Researcher: How does an antibody grip a largely helical surface that mixes charged, polar and aromatic side chains, when burying a charge means stripping away its water? The target is the Fe-S cluster assembly protein IscX from Bacteroidota.

Target sequence: MNHFEPPIKWSDHEDVAMALYEKFGDDFTEAKIYRIRFTELIDWVLSLPNFEGTREQANEGHLEQIQAKWVYEWRDNQ

Starting antibody Fv: VH: QVQLVQSGAEVKKPGASVKVSCKAFGYTFTNYLIHWVRQAPGQGLEWVGWILFNSGETNYAQKFQGRVTMTRDTSISTAYMELSRLRSDDTAVYYCARLGVLNEDEHIWGQGTMVTVSS VL: DIQMTQSPSSVSASVGDRVTIACRASESTIGILNWYQQRPGKAPQLLIYAASLLKSGVPSRFSGSGSGTDFTLTINSLQPEDFATYYCQQSDDGFYTFGGGTKLEIK

Modeller: Every structure and outcome here is a computed prediction, not a measurement. Numbering is sequential along each chain, and each candidate is compared with the parent sequence, the best design so far.

Researcher: Would you expect heavy-chain L33T and R98N with light-chain S52N to loosen the binder's hold?

Modeller: Yes, the predicted hold loosens. In the parent sequence, heavy-chain Leu33 and Arg98 meet target Glu60 through packing and a salt bridge, while light-chain Ser52 grazes target Arg75. Losing the grip on Glu60 may be responsible, but the candidate cannot be placed reliably.

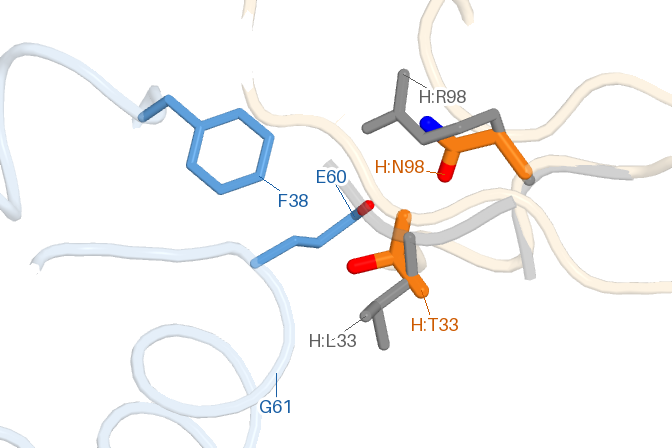
Heavy-chain L33T and R98N are overlaid on the parent pose near target Phe38, Glu60 and Gly61, with old side chains gray, new ones orange and target residues blue. Only one of the repeated predictions is pictured each time, with dashes for its possible hydrogen bonds; the text follows the consensus of the predictions, so the two can differ.

Researcher: What is the expected outcome of heavy-chain G100I, L102F and N103E?

Modeller: Probably much improved binding, and all three carry forward. Ile100 trades glycine's backbone hydrogen bond for packing against target Phe38, Glu60 and Glu64. Phe102 leaves leucine's contacts with target Phe38 and Leu63 to reach Tyr34, Glu64 and Ala68. Glu103 forms a salt bridge with target Arg37, which asparagine only brushed. Added burial and charge pairing may both help.

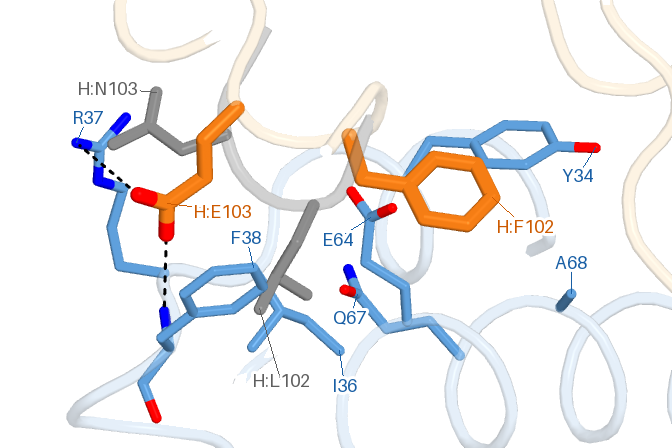
Heavy-chain L102F and N103E are shown with target Tyr34, Arg37, Phe38 and Glu64.

Researcher: What's the verdict on heavy-chain F102R and D105G?

Modeller: Unfavourable, with far weaker predicted binding. Arg102 hydrogen-bonds to target Gln67 but gives up the ring's contacts with Tyr34, Glu64 and Ala68. Gly105 loses only a faint touch on target Arg37, so I suspect the missing ring matters more.

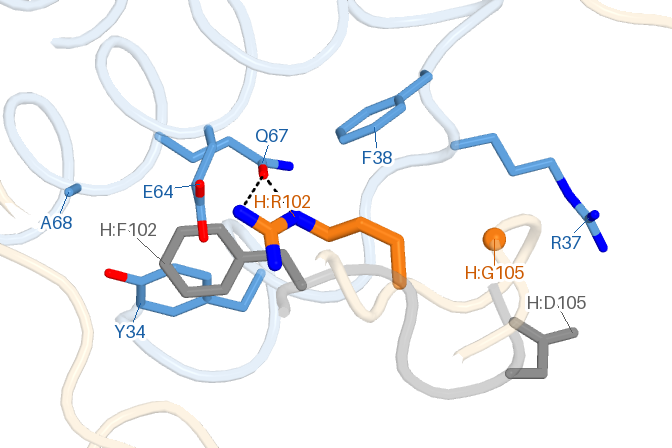
Heavy-chain F102R and D105G are shown with target Tyr34, Arg37, Phe38 and Gln67.

Researcher: Would heavy-chain I100F with light-chain I32M and D93H loosen the hold?

Modeller: Yes, the modelled hold loosens greatly. Both original isoleucines rest against target Glu64, while Asp93 skims target His13 and Gln65. Crowding is possible, but there is no dependable pose to show it.

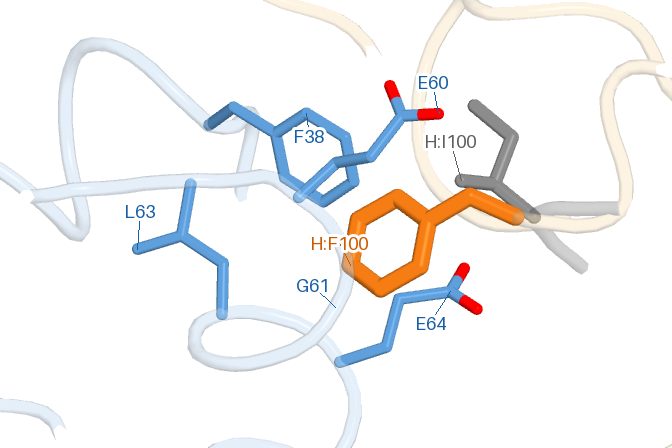
Heavy-chain I100F is overlaid on the parent pose near target Phe38, Glu60 and Glu64.

Researcher: What should we expect from heavy-chain I100L with light-chain I32N?

Modeller: Probably much diminished binding, again without a trustworthy pose. Leucine moves a branch point beside target Phe38, and asparagine puts a polar group where isoleucine covered target Ala68. Either could spoil the fit.

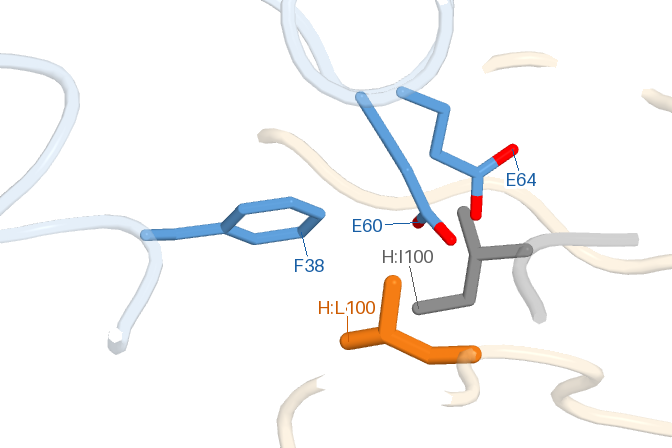
Heavy-chain I100L is shown with target Phe38, Glu60 and Glu64.

Researcher: What's the verdict on light-chain S91Y?

Modeller: Unfavourable, with weaker predicted binding. Serine lightly touches target Gln65. Tyrosine leans on target Glu64, while heavy-chain Ile100 and light-chain Ile32 lose their packing there, suggesting that the ring displaces better contacts.

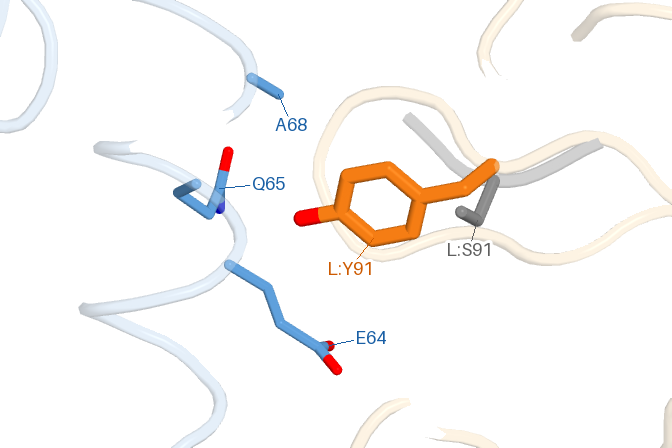
Light-chain S91Y is shown near target Glu64, Gln65 and Ala68, with the parent overlaid on the new pose.

Researcher: Would you expect heavy-chain L52Q with light-chain I32R to loosen the hold?

Modeller: Yes, it is predicted to loosen sharply. Gln52 keeps leucine's contact with target Asn59 and adds hydrogen bonds to the nearby backbone. Arg32 bonds to target Gln67 but abandons packing on Glu64 and Ala68, a loss the new bonds apparently cannot repay.

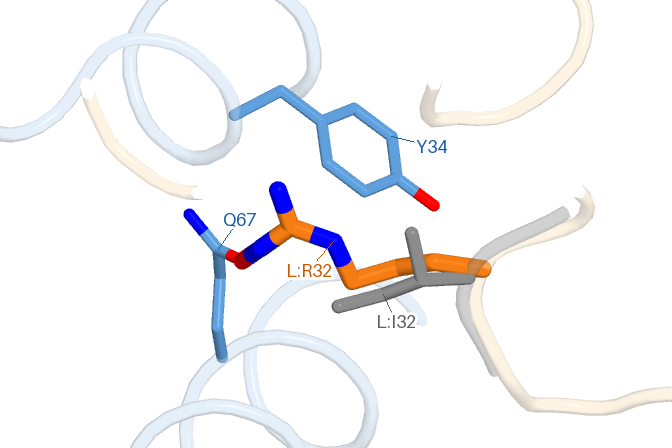
Light-chain I32R is shown near target Tyr34 and Gln67, with the parent overlaid on the new pose.

Researcher: What is the expected outcome of heavy-chain L52D?

Modeller: Probably improved binding, so it joins the parent sequence. Leucine simply rests against target Asn59, whereas aspartate also hydrogen-bonds to it. A carboxylate plausibly suits that amide better. Heavy-chain Asn54 also gains a bond to the backbone of target Glu56.

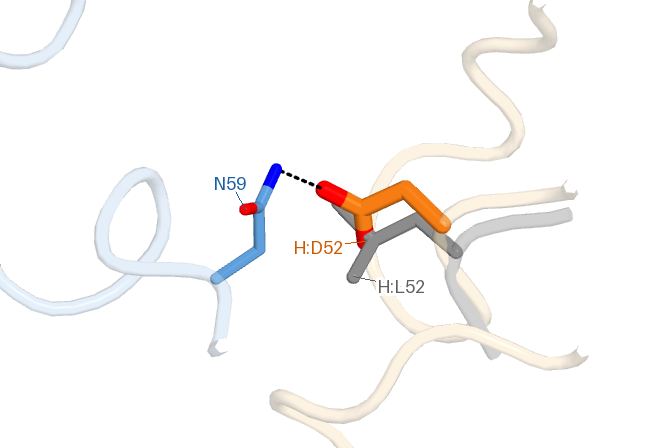
Heavy-chain L52D is shown with target Asn59.

Researcher: And the verdict on heavy-chain I100G?

Modeller: Unfavourable: computed binding weakens. Returning to glycine removes the packing against target Phe38, Glu60 and Glu64, and the pose shifts. This lone mutation supports a contribution from the isoleucine itself, probably through filling that space.

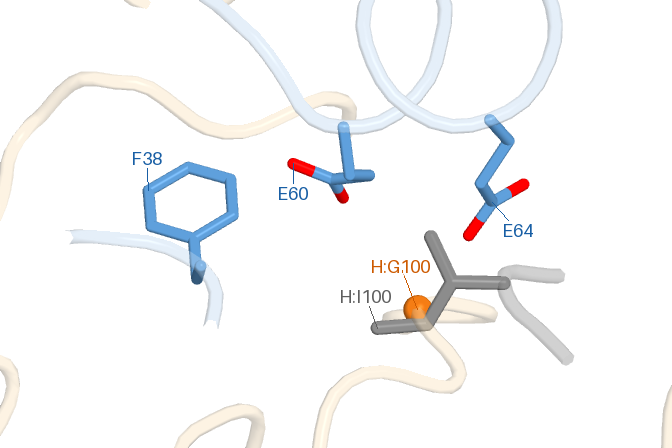
Heavy-chain I100G is shown with target Phe38, Glu60 and Glu64.

Researcher: Would heavy-chain N54Y with light-chain D93L loosen the hold?

Modeller: Yes, the predicted hold is far looser. Tyr54 replaces the hydrogen bond to target Glu56 with packing. In the current parent sequence, Asp93 bonds to target His13 and Gln65 and pairs with Lys69. Leucine loses these links, and the binder shifts. Both spots may prefer polar partners.

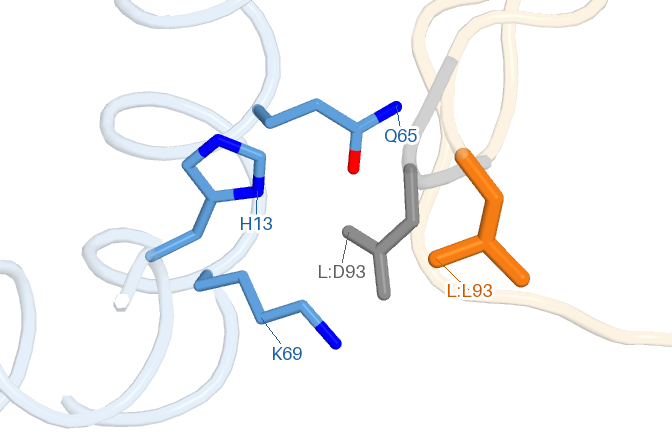
Light-chain D93L is shown with target His13, Gln65 and Lys69.

Researcher: What should we expect from light-chain T29N?

Modeller: Probably unchanged binding, so it is not kept. Threonine hardly reaches target Tyr72, and asparagine finds no lasting partner. Gains and losses elsewhere may cancel.

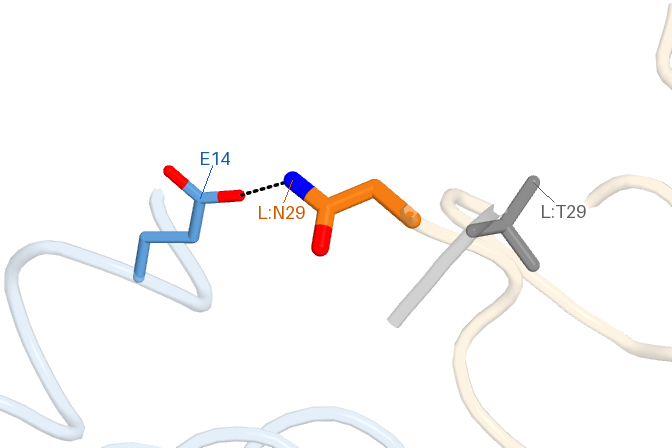
Light-chain T29N is shown with target Glu14.

Researcher: What's the verdict on heavy-chain Y32K, D52H and L99N?

Modeller: Unfavourable, with far weaker modelled binding. Lys32 reaches target Phe38, His52 swaps the hydrogen bond to target Asn59 for one to the Ala58 backbone, and heavy-chain position 99 stays marginal. The pose shifts and heavy-chain Arg98 loses its salt bridge to target Glu60, which may be part of the cost.

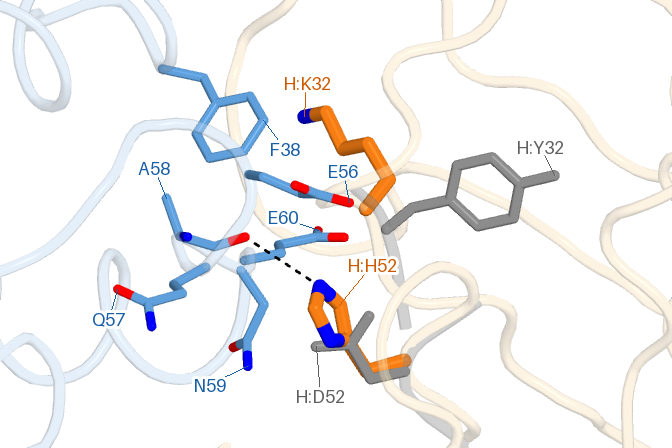
Heavy-chain D52H and Y32K are shown with target Phe38, Ala58, Asn59 and Glu60.

Researcher: Would heavy-chain F102S with light-chain I32Y loosen the hold?

Modeller: Yes, the prediction is a large loss. Ser102 touches target Phe38 but lacks phenylalanine's contacts with Tyr34, Glu64 and Gln67. Light-chain Tyr32 reaches those same residues, yet a ring supplied from there seems no substitute.

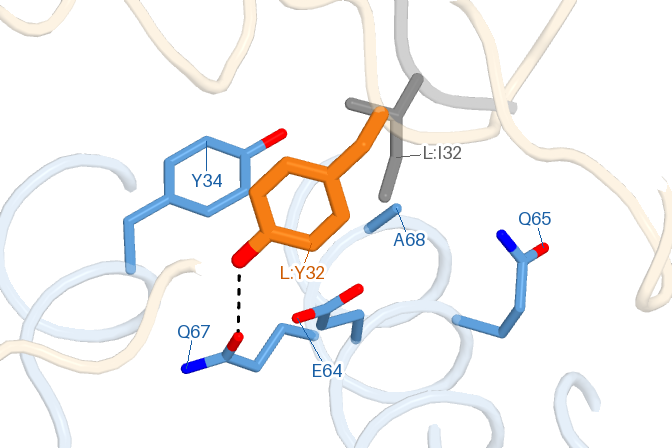
Light-chain I32Y is shown with target Tyr34, Glu64 and Gln67.

Researcher: What is the expected outcome of heavy-chain D52S and N54K with light-chain D93L?

Modeller: Probably much diminished binding. The heavy-chain mutations remove hydrogen bonds to target Asn59 and Glu56, and Leu93 again forfeits target His13, Gln65 and Lys69. The damage cannot be apportioned among them.

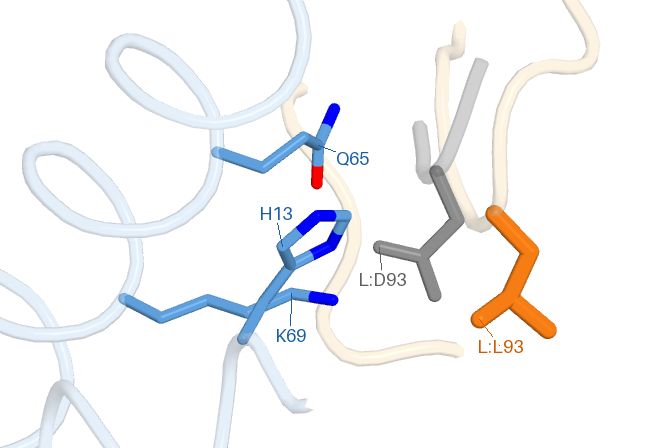
Light-chain D93L is shown beside target His13, Gln65 and Lys69.

Researcher: What's the verdict on heavy-chain N31Y with light-chain I30W?

Modeller: Favourable: predicted binding improves, and both carry forward. Tyr31 keeps asparagine's backbone bond to target Glu60 and adds packing on Ile42 and Ala58. Trp30 retains isoleucine's contacts with target Lys69 and Tyr72, leaves Glu14, and extends to Glu73 and Asp76. Either ring, or both, may help by covering more surface.

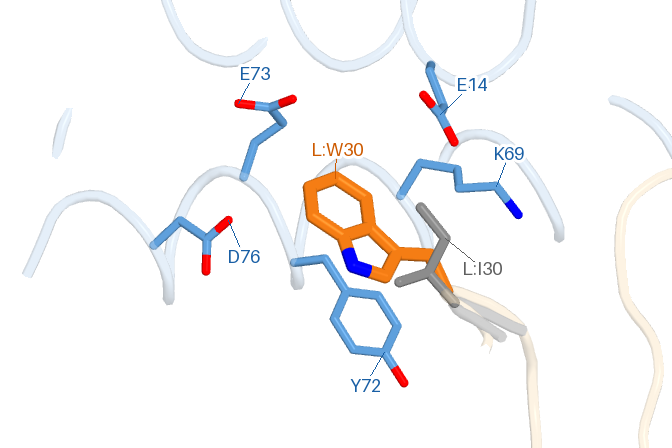
Light-chain I30W is shown with target Lys69, Tyr72, Glu73 and Asp76.

Researcher: Would heavy-chain E103D with light-chain W30F and D92Y loosen the hold?

Modeller: Yes, the computed hold is much looser. Asp103 loses target Phe38, and Phe30 keeps only target Tyr72, perhaps because both have less reach. Tyr92 gains a hydrogen bond to target Glu14 but sacrifices aspartate's salt bridge with Lys69.

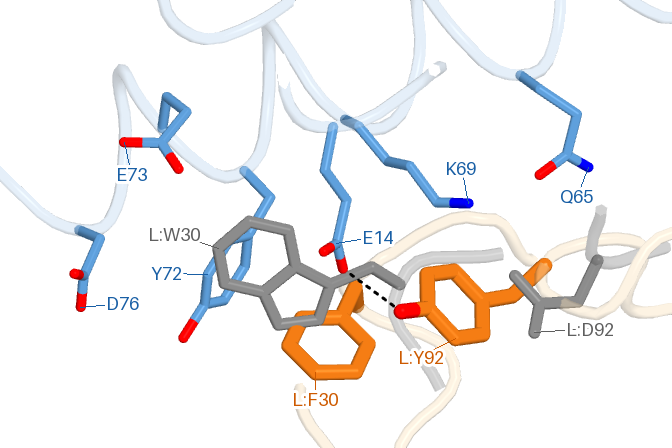
Light-chain W30F and D92Y are shown with target Glu14, Lys69 and Tyr72.

Researcher: What should we expect from light-chain I32L?

Modeller: Probably diminished binding. Leucine stays on target Ala68 but moves from Glu64 to Gln65, and light-chain Trp30 loses its backbone bond to target Lys69. Since the two side chains are isomers, shape seems to matter here.

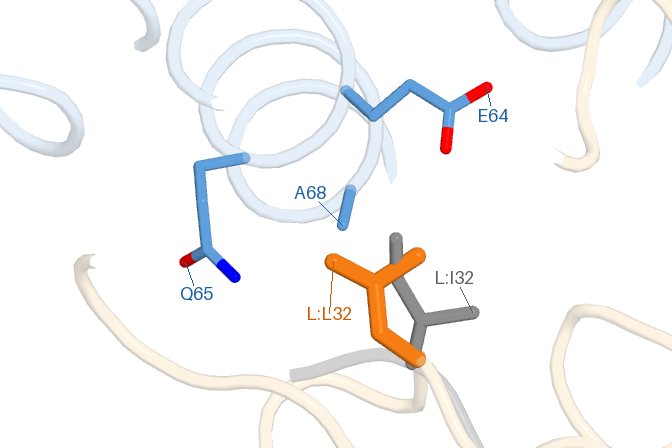
Light-chain I32L is shown with target Glu64, Gln65 and Ala68.

Researcher: What's the verdict on heavy-chain F102L with light-chain D92H?

Modeller: Unfavourable, with far weaker predicted binding. Leu102 settles against target Phe38, Glu60 and Leu63, leaving Tyr34 and Glu64, while His92 loses the salt bridge to target Lys69. Both losses may contribute.

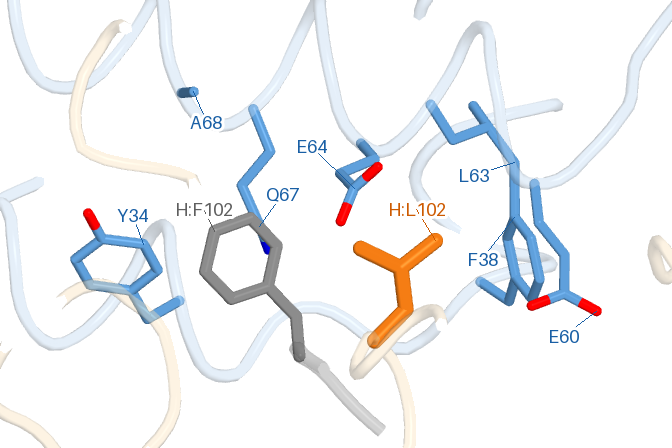
Heavy-chain F102L is shown with target Tyr34, Phe38, Leu63 and Glu64.

Researcher: Which design is best overall?

Modeller: The one carrying heavy-chain N31Y, L52D, G100I, L102F and N103E with light-chain I30W. It is predicted to bind far better than the start, with a confidently modelled interface.

Its sequence: VH: QVQLVQSGAEVKKPGASVKVSCKAFGYTFTYYLIHWVRQAPGQGLEWVGWIDFNSGETNYAQKFQGRVTMTRDTSISTAYMELSRLRSDDTAVYYCARLIVFEEDEHIWGQGTMVTVSS VL: DIQMTQSPSSVSASVGDRVTIACRASESTWGILNWYQQRPGKAPQLLIYAASLLKSGVPSRFSGSGSGTDFTLTINSLQPEDFATYYCQQSDDGFYTFGGGTKLEIK

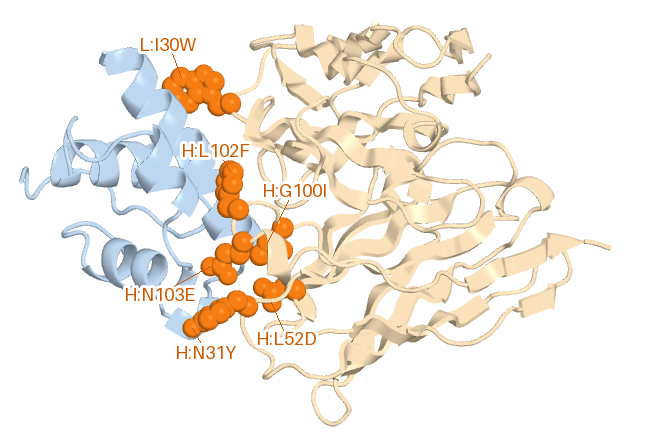
The whole complex shows the target in pale blue and the binder in pale orange, with side chains that differ from the start as orange spheres.

Researcher: What does this target want from a binder?

Modeller: The predictions favour closely fitted hydrophobic side chains around target Glu64: heavy-chain Ile100 and Phe102, and light-chain Ile32. They also favour broad rings on either side, with heavy-chain Tyr31 on target Ile42 and light-chain Trp30 along target Lys69 to Asp76.

Polar groups do best with matching partners: heavy-chain Arg98 for target Glu60, heavy-chain Asp52 for target Asn59, heavy-chain Asn54 and Glu103 for the target backbone, and light-chain Asp92 and Asp93 for target Lys69.

Single mutations support heavy-chain Asp52 and Ile100 and light-chain Ile32 and Ser91, while the other preferences are inferred from combinations. The predictions argue against a bulky ring at light-chain 91, reshaping the central isoleucines, removing the ring at heavy-chain 102, or giving up those salt bridges.